Researcher: A lone tryptophan marks the helical site on this bacterial DUF2007 domain-containing protein.

The target is: MAFSLFRVKYVPVYTAFDVNRAWIVQEKLLCNGIKASIEVESCTQADLCASKASYSVCVPGNKANKAKELLDK

The starting antibody Fv is: VH: EVQLLESGGGLVQPGGSLRLSCAASGFTFSKSSMSWVRQAPGKGLEWVSTIGAYGSGPYDAESVKGRFTISRDNSKNTLYLQMNSLRAEDTAVYYCAKHKIVDLDYGLAMYFDPWGQGTLVTVSS VL: QSALTQPRSVSGSPGQSVTISCTGTRSDIIGNSYVSWYQQHPGKAPKVIIYDDSYRPSGVPDRFSGSKSGNTASLTISGLQAEDEADYYCSANEFPRFLFGGGTKVTVL

This is the structural model for those sequences.
């Protein structure tokens, strides 16, 4: 079965501890026609991060280079 | 020139329904996130609802969740707010606002620019 | 009611400076957000005058300045002019919500 031939994995192109910055980055990518989601990674163990979560803006892997170019200005 | 024009306000009884429209021009509407913000007479601004470009959102304020539905028709460059089960406290001027994103040296900023001139909704017996 | 607290009113004479504070009701609201300020003349739509704590959009006079320290943001209007008489609202983002202060009326004496 060739199920994986048509799937595009989402990959992170921006990560922050501030969800409001991640939100604005997602908006910029969406406004430029790049689908984008925010993935949350909770601090679960000995990250020594005082329980801060991280927020990654993820895009389809085939759009990752274009997304990074838009974010680098 | 970017322009936003709200319409559809009026007098409605409690429990009634009303649909607001916001006609947009001067920018690529389908690529912009949009919000409704309201202002009760003599009071401050209150965010109501946001709909994003390309499937982001919608997000609603708790005070209107389940009663109001934001939507958009990109072929008509129009933003909508369907308001159901209206209450006296929903009486306000309703503004549509465009999200503006600007590049800064260290990141991105987002704010409302421009705003429409608003449309008045009065919920009264 | 509002998650952002502003004074109800401030006043000054022409040429003076006034400062409007905006403080979060929780200690992390302003410090973890990016503050915008909106000016609203009577009967008109709001207009952005400061974004991202301290930046001015093109066309906003440089007598308007913004700053942030801890959980308090400030808008300062120096060289106060009659046309600055308006209501001023701070705004902060708390994903997915947008928060507004209760507004401050600036009166030019």

Modeller: All structures and binding verdicts here come from computation, not measurement. Numbering runs sequentially along each chain. The target's Trp23 starts out against heavy-chain Met110 and light-chain Phe95 and Phe98.

Researcher: What does arginine in place of light-chain Asn32, in CDR-L1, do?

Modeller: It is predicted to be harmless, but is not kept. The backbone hydrogen bond to target Asn20 survives, while the new positive charge lies near target Lys52.

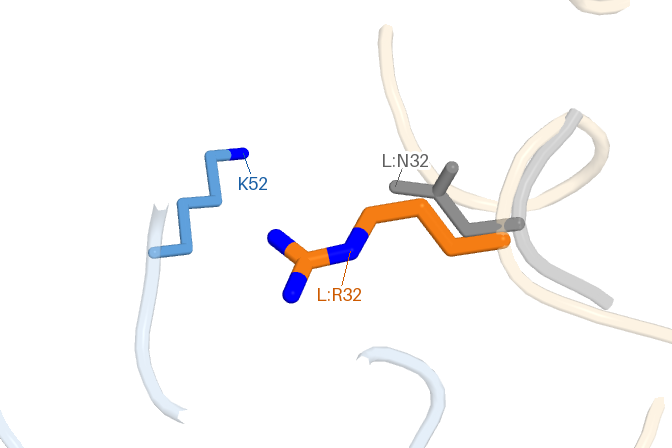
Arginine (orange) in place of light-chain Asn32 (gray), with target Lys52 (blue). Here and below, any dashes link polar atoms that lie close in one sampled model; a bond that most other predictions lack is treated as absent in the text.

Researcher: And light-chain leucine in place of Tyr34, lysine in place of Asp52 and glycine in place of Phe98, one per CDR?

Modeller: The trio underperforms in silico, with no reliable pose. Originally Tyr34 hydrogen-bonds to target Asp18 and Arg21, Asp52 pairs with that arginine, and Phe98 meets target Trp23. Lysine may repel Arg21, but its effect is not isolated.

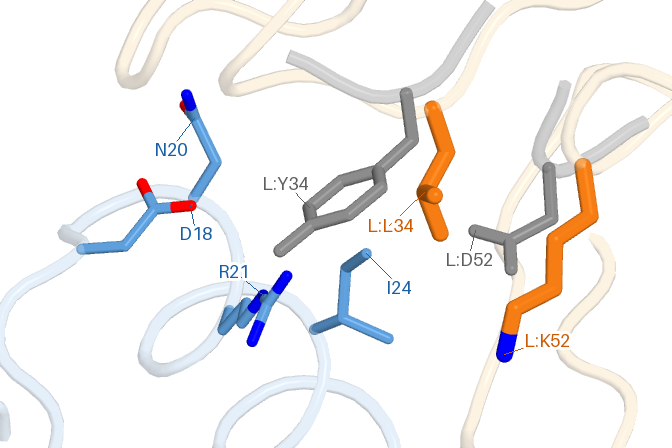
Light-chain leucine in place of Tyr34 and lysine in place of Asp52, with target Asp18 and Arg21.

Researcher: Threonine in place of heavy-chain Ala109, in CDR-H3?

Modeller: That is expected to hurt. Alanine only grazes target Arg21 and Ile24, and the variant cannot be placed confidently. Perhaps room is limited there.

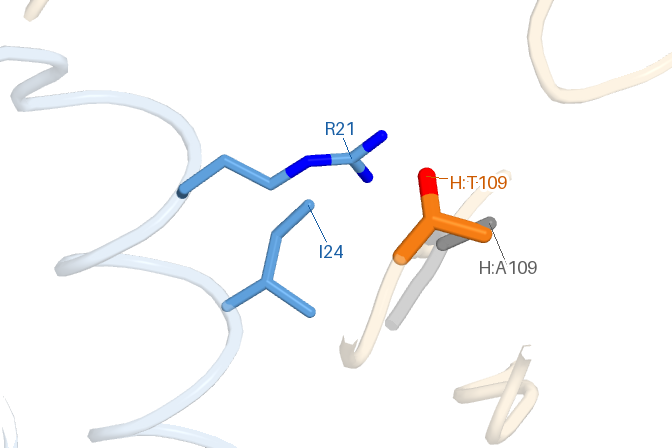
Threonine in place of heavy-chain Ala109, overlaid on the earlier pose, with target Arg21 and Ile24.

Researcher: Next door, phenylalanine in place of heavy-chain Leu108?

Modeller: It is superior by the score and becomes the current lead. It keeps the backbone hydrogen bond to target Arg21 and contact with Val25 and Lys28, trading Ile24 for Leu71. The larger ring probably covers this hydrophobic patch better.

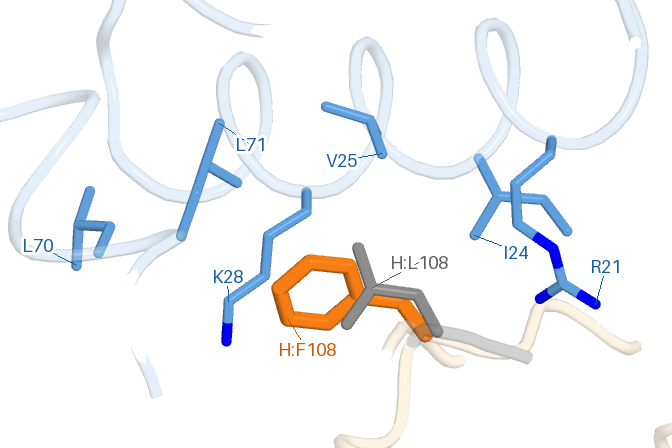
Phenylalanine in place of heavy-chain Leu108, with target Ile24, Val25, Lys28 and Leu71.

Researcher: What about tryptophan in place of heavy-chain Leu104, plus light-chain glutamate in place of Asp52 and tyrosine in place of Phe95?

Modeller: This round falls far below the current lead in silico, and its pose is uncertain. Leu104 merely brushes target Arg21, but Asp52 forms a salt bridge with it, and Phe95, in CDR-L3, rests against target Val19 and Trp23. Any of the changes could be responsible.

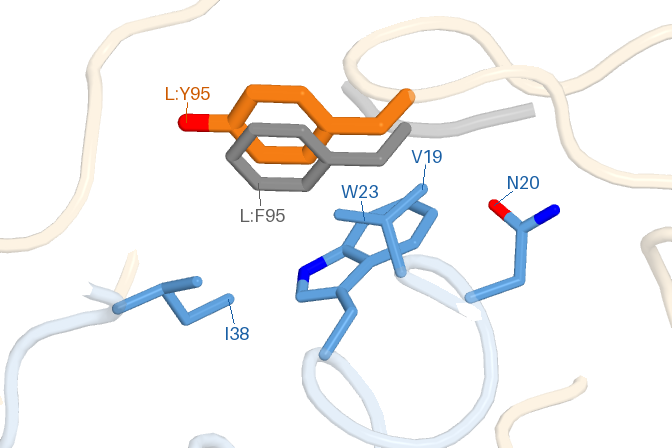
Tyrosine in place of light-chain Phe95, overlaid on the earlier pose, with target Val19, Asn20 and Trp23.

Researcher: Heavy-chain tyrosine in place of Phe108 and valine in place of Ala109, with aspartate in place of light-chain Asn32?

Modeller: Together they are predicted to be very harmful. No dependable pose emerges, so I can only suspect a hydroxyl ill suited to target Val25 and Leu71, or crowding by the new valine.

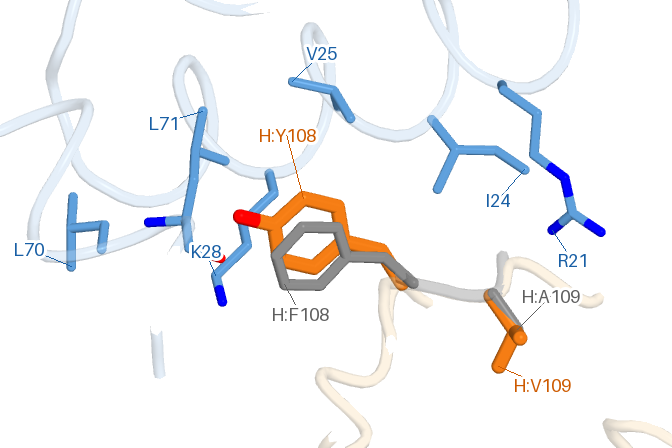
Heavy-chain tyrosine in place of Phe108 and valine in place of Ala109, with target Ile24, Val25 and Leu71.

Researcher: Suppose light-chain aspartate in place of Asn32 comes with tryptophan in place of Tyr34.

Modeller: The pair is inferior by the score. Aspartate preserves the backbone bond to target Asn20. Tryptophan also meets Asn20, but gives up tyrosine's hydrogen bond to target Asp18 and its packing against Asp18 and Arg21, plausibly the greater cost.

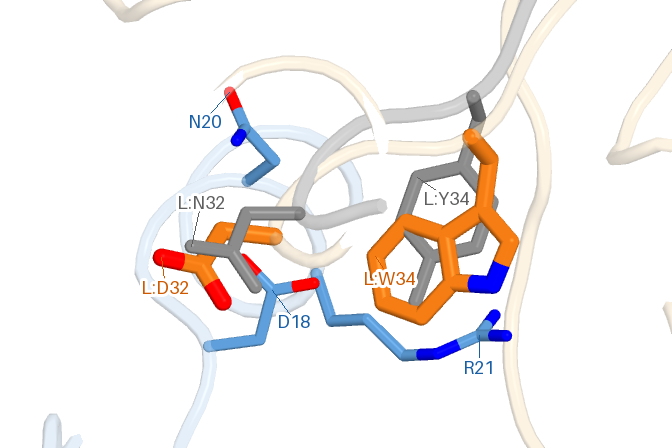
Light-chain tryptophan in place of Tyr34 and aspartate in place of Asn32, with target Asp18, Asn20 and Arg21.

Researcher: Phenylalanine in place of light-chain Asn93, in CDR-L3?

Modeller: It is expected to hurt badly. The ring touches target Asn20 and Trp23, but the backbone hydrogen bond to Asn20 disappears, perhaps because its bulk displaces the loop.

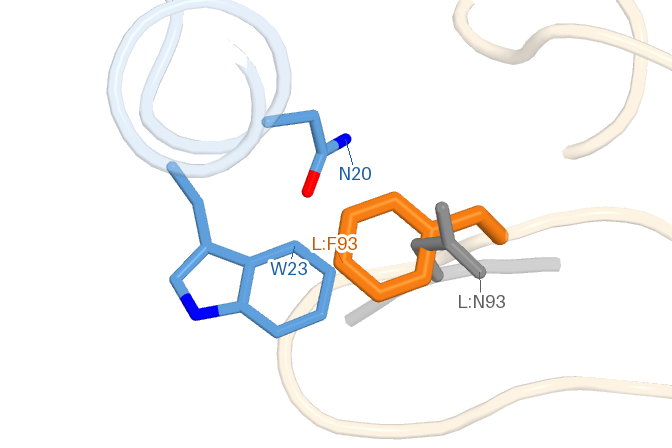
Phenylalanine in place of light-chain Asn93, with target Asn20 and Trp23.

Researcher: Histidine in place of heavy-chain Ile101, in CDR-H3?

Modeller: By the score, it is far inferior. Isoleucine lies against target Glu27 and Lys28, whereas the variant has no trustworthy pose. A polar ring may fit their side-chain carbons poorly.

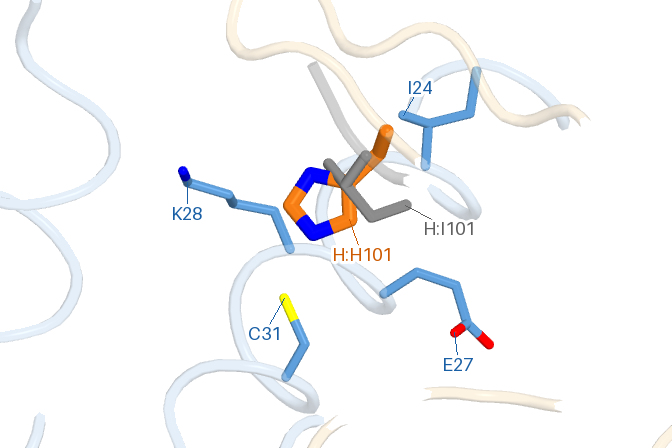
Histidine in place of heavy-chain Ile101, overlaid on the earlier pose, with target Glu27 and Lys28.

Researcher: How about heavy-chain leucine in place of Ser33 and glycine in place of Tyr54, with isoleucine in place of light-chain Asn93?

Modeller: This outperforms the current lead in silico, and all three carry forward. In CDR-H1, Leu33 swaps a hydrogen bond to target Glu27 for packing. In CDR-H2, Gly54 sheds most contact around target Leu30, and heavy-chain Asp103 loses its salt bridge to target Lys28. Ile93 fits against target Asn20 and Trp23 while keeping the backbone bond that phenylalanine loses. That may help, but the credit cannot be divided.

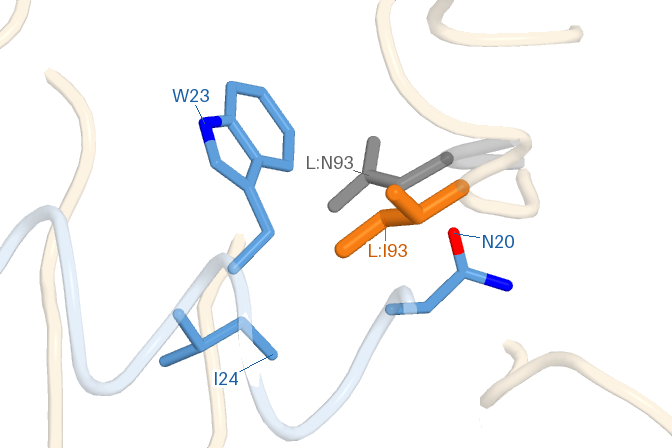
Isoleucine in place of light-chain Asn93, with target Asn20, Trp23 and Ile24.

Researcher: Then heavy-chain glutamate in place of Gly54 and aspartate in place of Leu104?

Modeller: The pair is predicted to be helpful and joins the current lead. Direct contacts do not explain it, since both positions scarcely reach the target before or after. Heavy-chain Asp103 regains its salt bridge to target Lys28, while heavy-chain Phe108 loses that lysine and its backbone bond to target Arg21. Extra negative charge may suit this lysine-rich target.

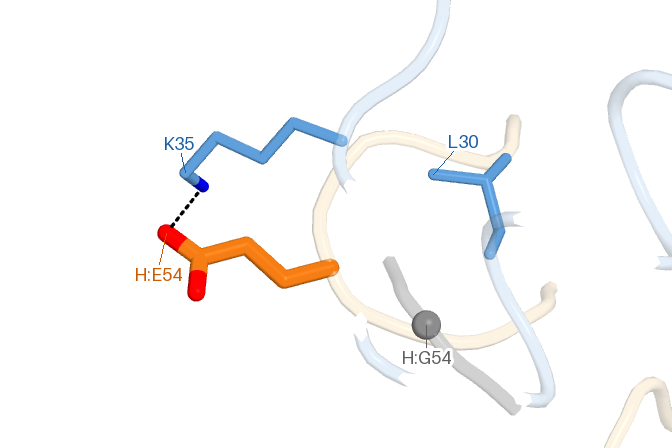
Glutamate in place of heavy-chain Gly54, with target Leu30 and Lys35.

Researcher: Tyrosine in place of heavy-chain Ala109?

Modeller: It underperforms in silico. The ring only skims target Arg21 and Ile24, and its heavy-chain neighbours rearrange: Phe108 gains some contacts and loses others, and Met110 leaves target Glu27. Added bulk seems to disturb the loop.

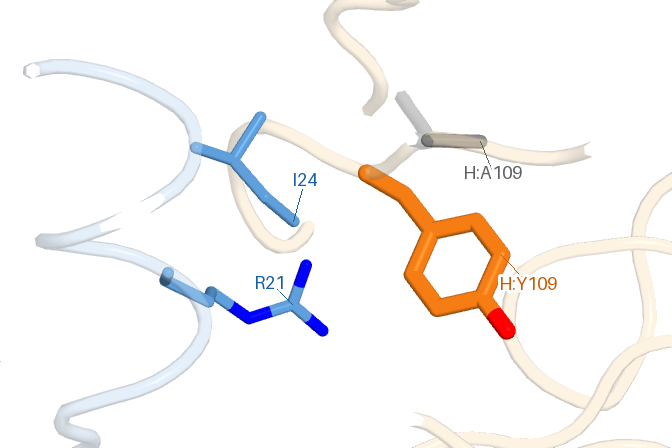
Tyrosine in place of heavy-chain Ala109, with target Arg21 and Ile24.

Researcher: Phenylalanine in place of heavy-chain Leu33?

Modeller: The two are about level by the score, so leucine stays. The ring reaches target Leu30 and Cys31 as well as Glu27, but heavy-chain Ser56 and Tyr59 lose their contacts with target Glu27 and Trp23, possibly cancelling the gains.

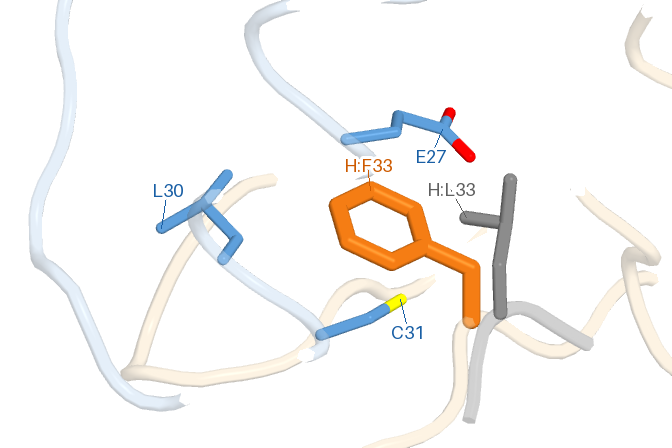
Phenylalanine in place of heavy-chain Leu33, with target Glu27, Leu30 and Cys31.

Researcher: Light-chain glutamate in place of Tyr34, asparagine in place of Glu94 and isoleucine in place of Phe95?

Modeller: That combination is expected to hurt greatly. Glu34 lacks tyrosine's packing and hydrogen bond with target Arg21. Ile95 still meets target Val19 and Trp23 but drops the backbone bond to Asn20. Position 94 has little contact either way, so the other two are likelier causes.

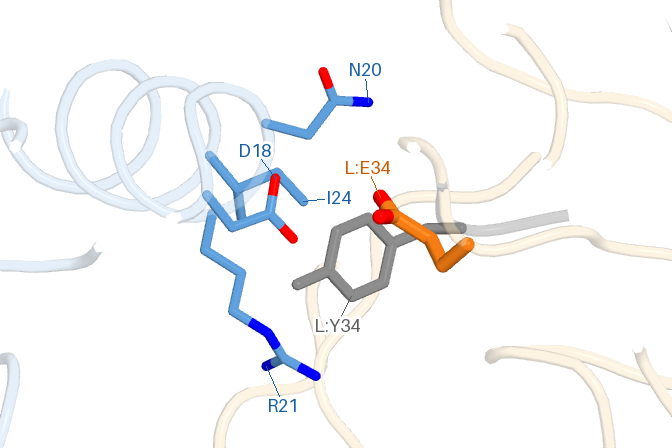
Glutamate in place of light-chain Tyr34, with target Asn20, Arg21 and Ile24.

Researcher: Heavy-chain proline in place of Ile101 and leucine in place of Phe108?

Modeller: This round is far inferior by the score. Proline lets go of target Glu27 and Lys28, leucine loses target Arg21, and heavy-chain Asp103's salt bridge breaks. Proline's constrained backbone may reshape CDR-H3.

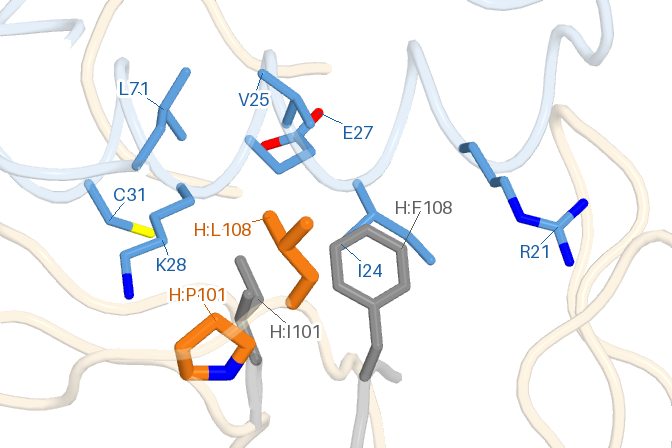
Heavy-chain leucine in place of Phe108 and proline in place of Ile101, with target Arg21, Glu27 and Lys28.

Researcher: Light-chain asparagine in place of Phe95 and arginine in place of Phe98?

Modeller: They are predicted to be severely harmful together. Both positions abandon target Trp23 for hydrogen bonds to Val19 and Asn20, and the pose shifts. Polar contacts apparently cannot replace aromatic packing here.

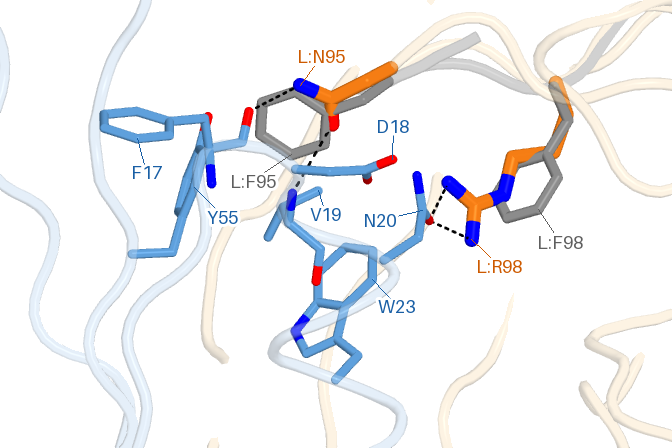
Light-chain asparagine in place of Phe95 and arginine in place of Phe98, with the old binder overlaid on the new pose and target Val19, Asn20 and Trp23.

Researcher: Which design comes out best, and what does this target want?

Modeller: The best carries heavy-chain Leu33, Glu54, Asp104 and Phe108 with light-chain Ile93. It far outperforms the start in silico, with a confidently predicted interface.

Its sequence is: VH: EVQLLESGGGLVQPGGSLRLSCAASGFTFSKSLMSWVRQAPGKGLEWVSTIGAEGSGPYDAESVKGRFTISRDNSKNTLYLQMNSLRAEDTAVYYCAKHKIVDDDYGFAMYFDPWGQGTLVTVSS VL: QSALTQPRSVSGSPGQSVTISCTGTRSDIIGNSYVSWYQQHPGKAPKVIIYDDSYRPSGVPDRFSGSKSGNTASLTISGLQAEDEADYYCSAIEFPRFLFGGGTKVTVL

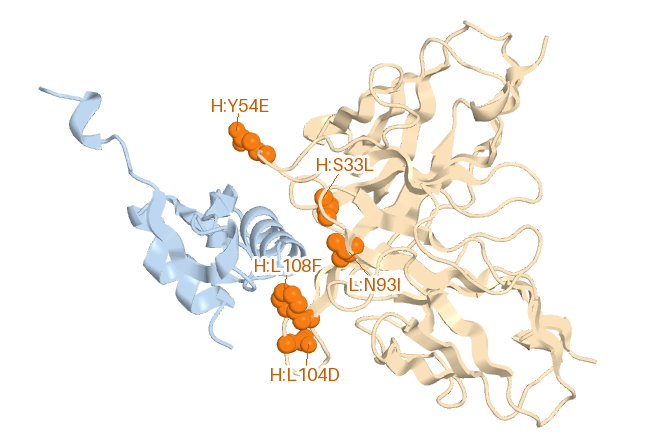
The final complex, with the target pale blue, the binder pale orange and changed side chains as orange spheres.

Modeller: The predictions favor hydrophobic and aromatic side chains around target Trp23: light-chain Ile93, Phe95 and Phe98, and heavy-chain Tyr59 and Met110. They also favor backbone hydrogen bonds from light-chain positions 32, 93 and 95 to target Asn20, and light-chain Tyr34 against target Arg21. On the heavy chain, they prefer phenylalanine at 108 over target Ile24 and Val25, isoleucine at 101 beside target Glu27, and aspartate at 103 paired with target Lys28, with acids at 54 and 104 supported only as a pair. They argue against enlarging heavy-chain Ala109, putting histidine at heavy-chain 101 or phenylalanine at light-chain 93, and making the tryptophan's aromatic partners polar.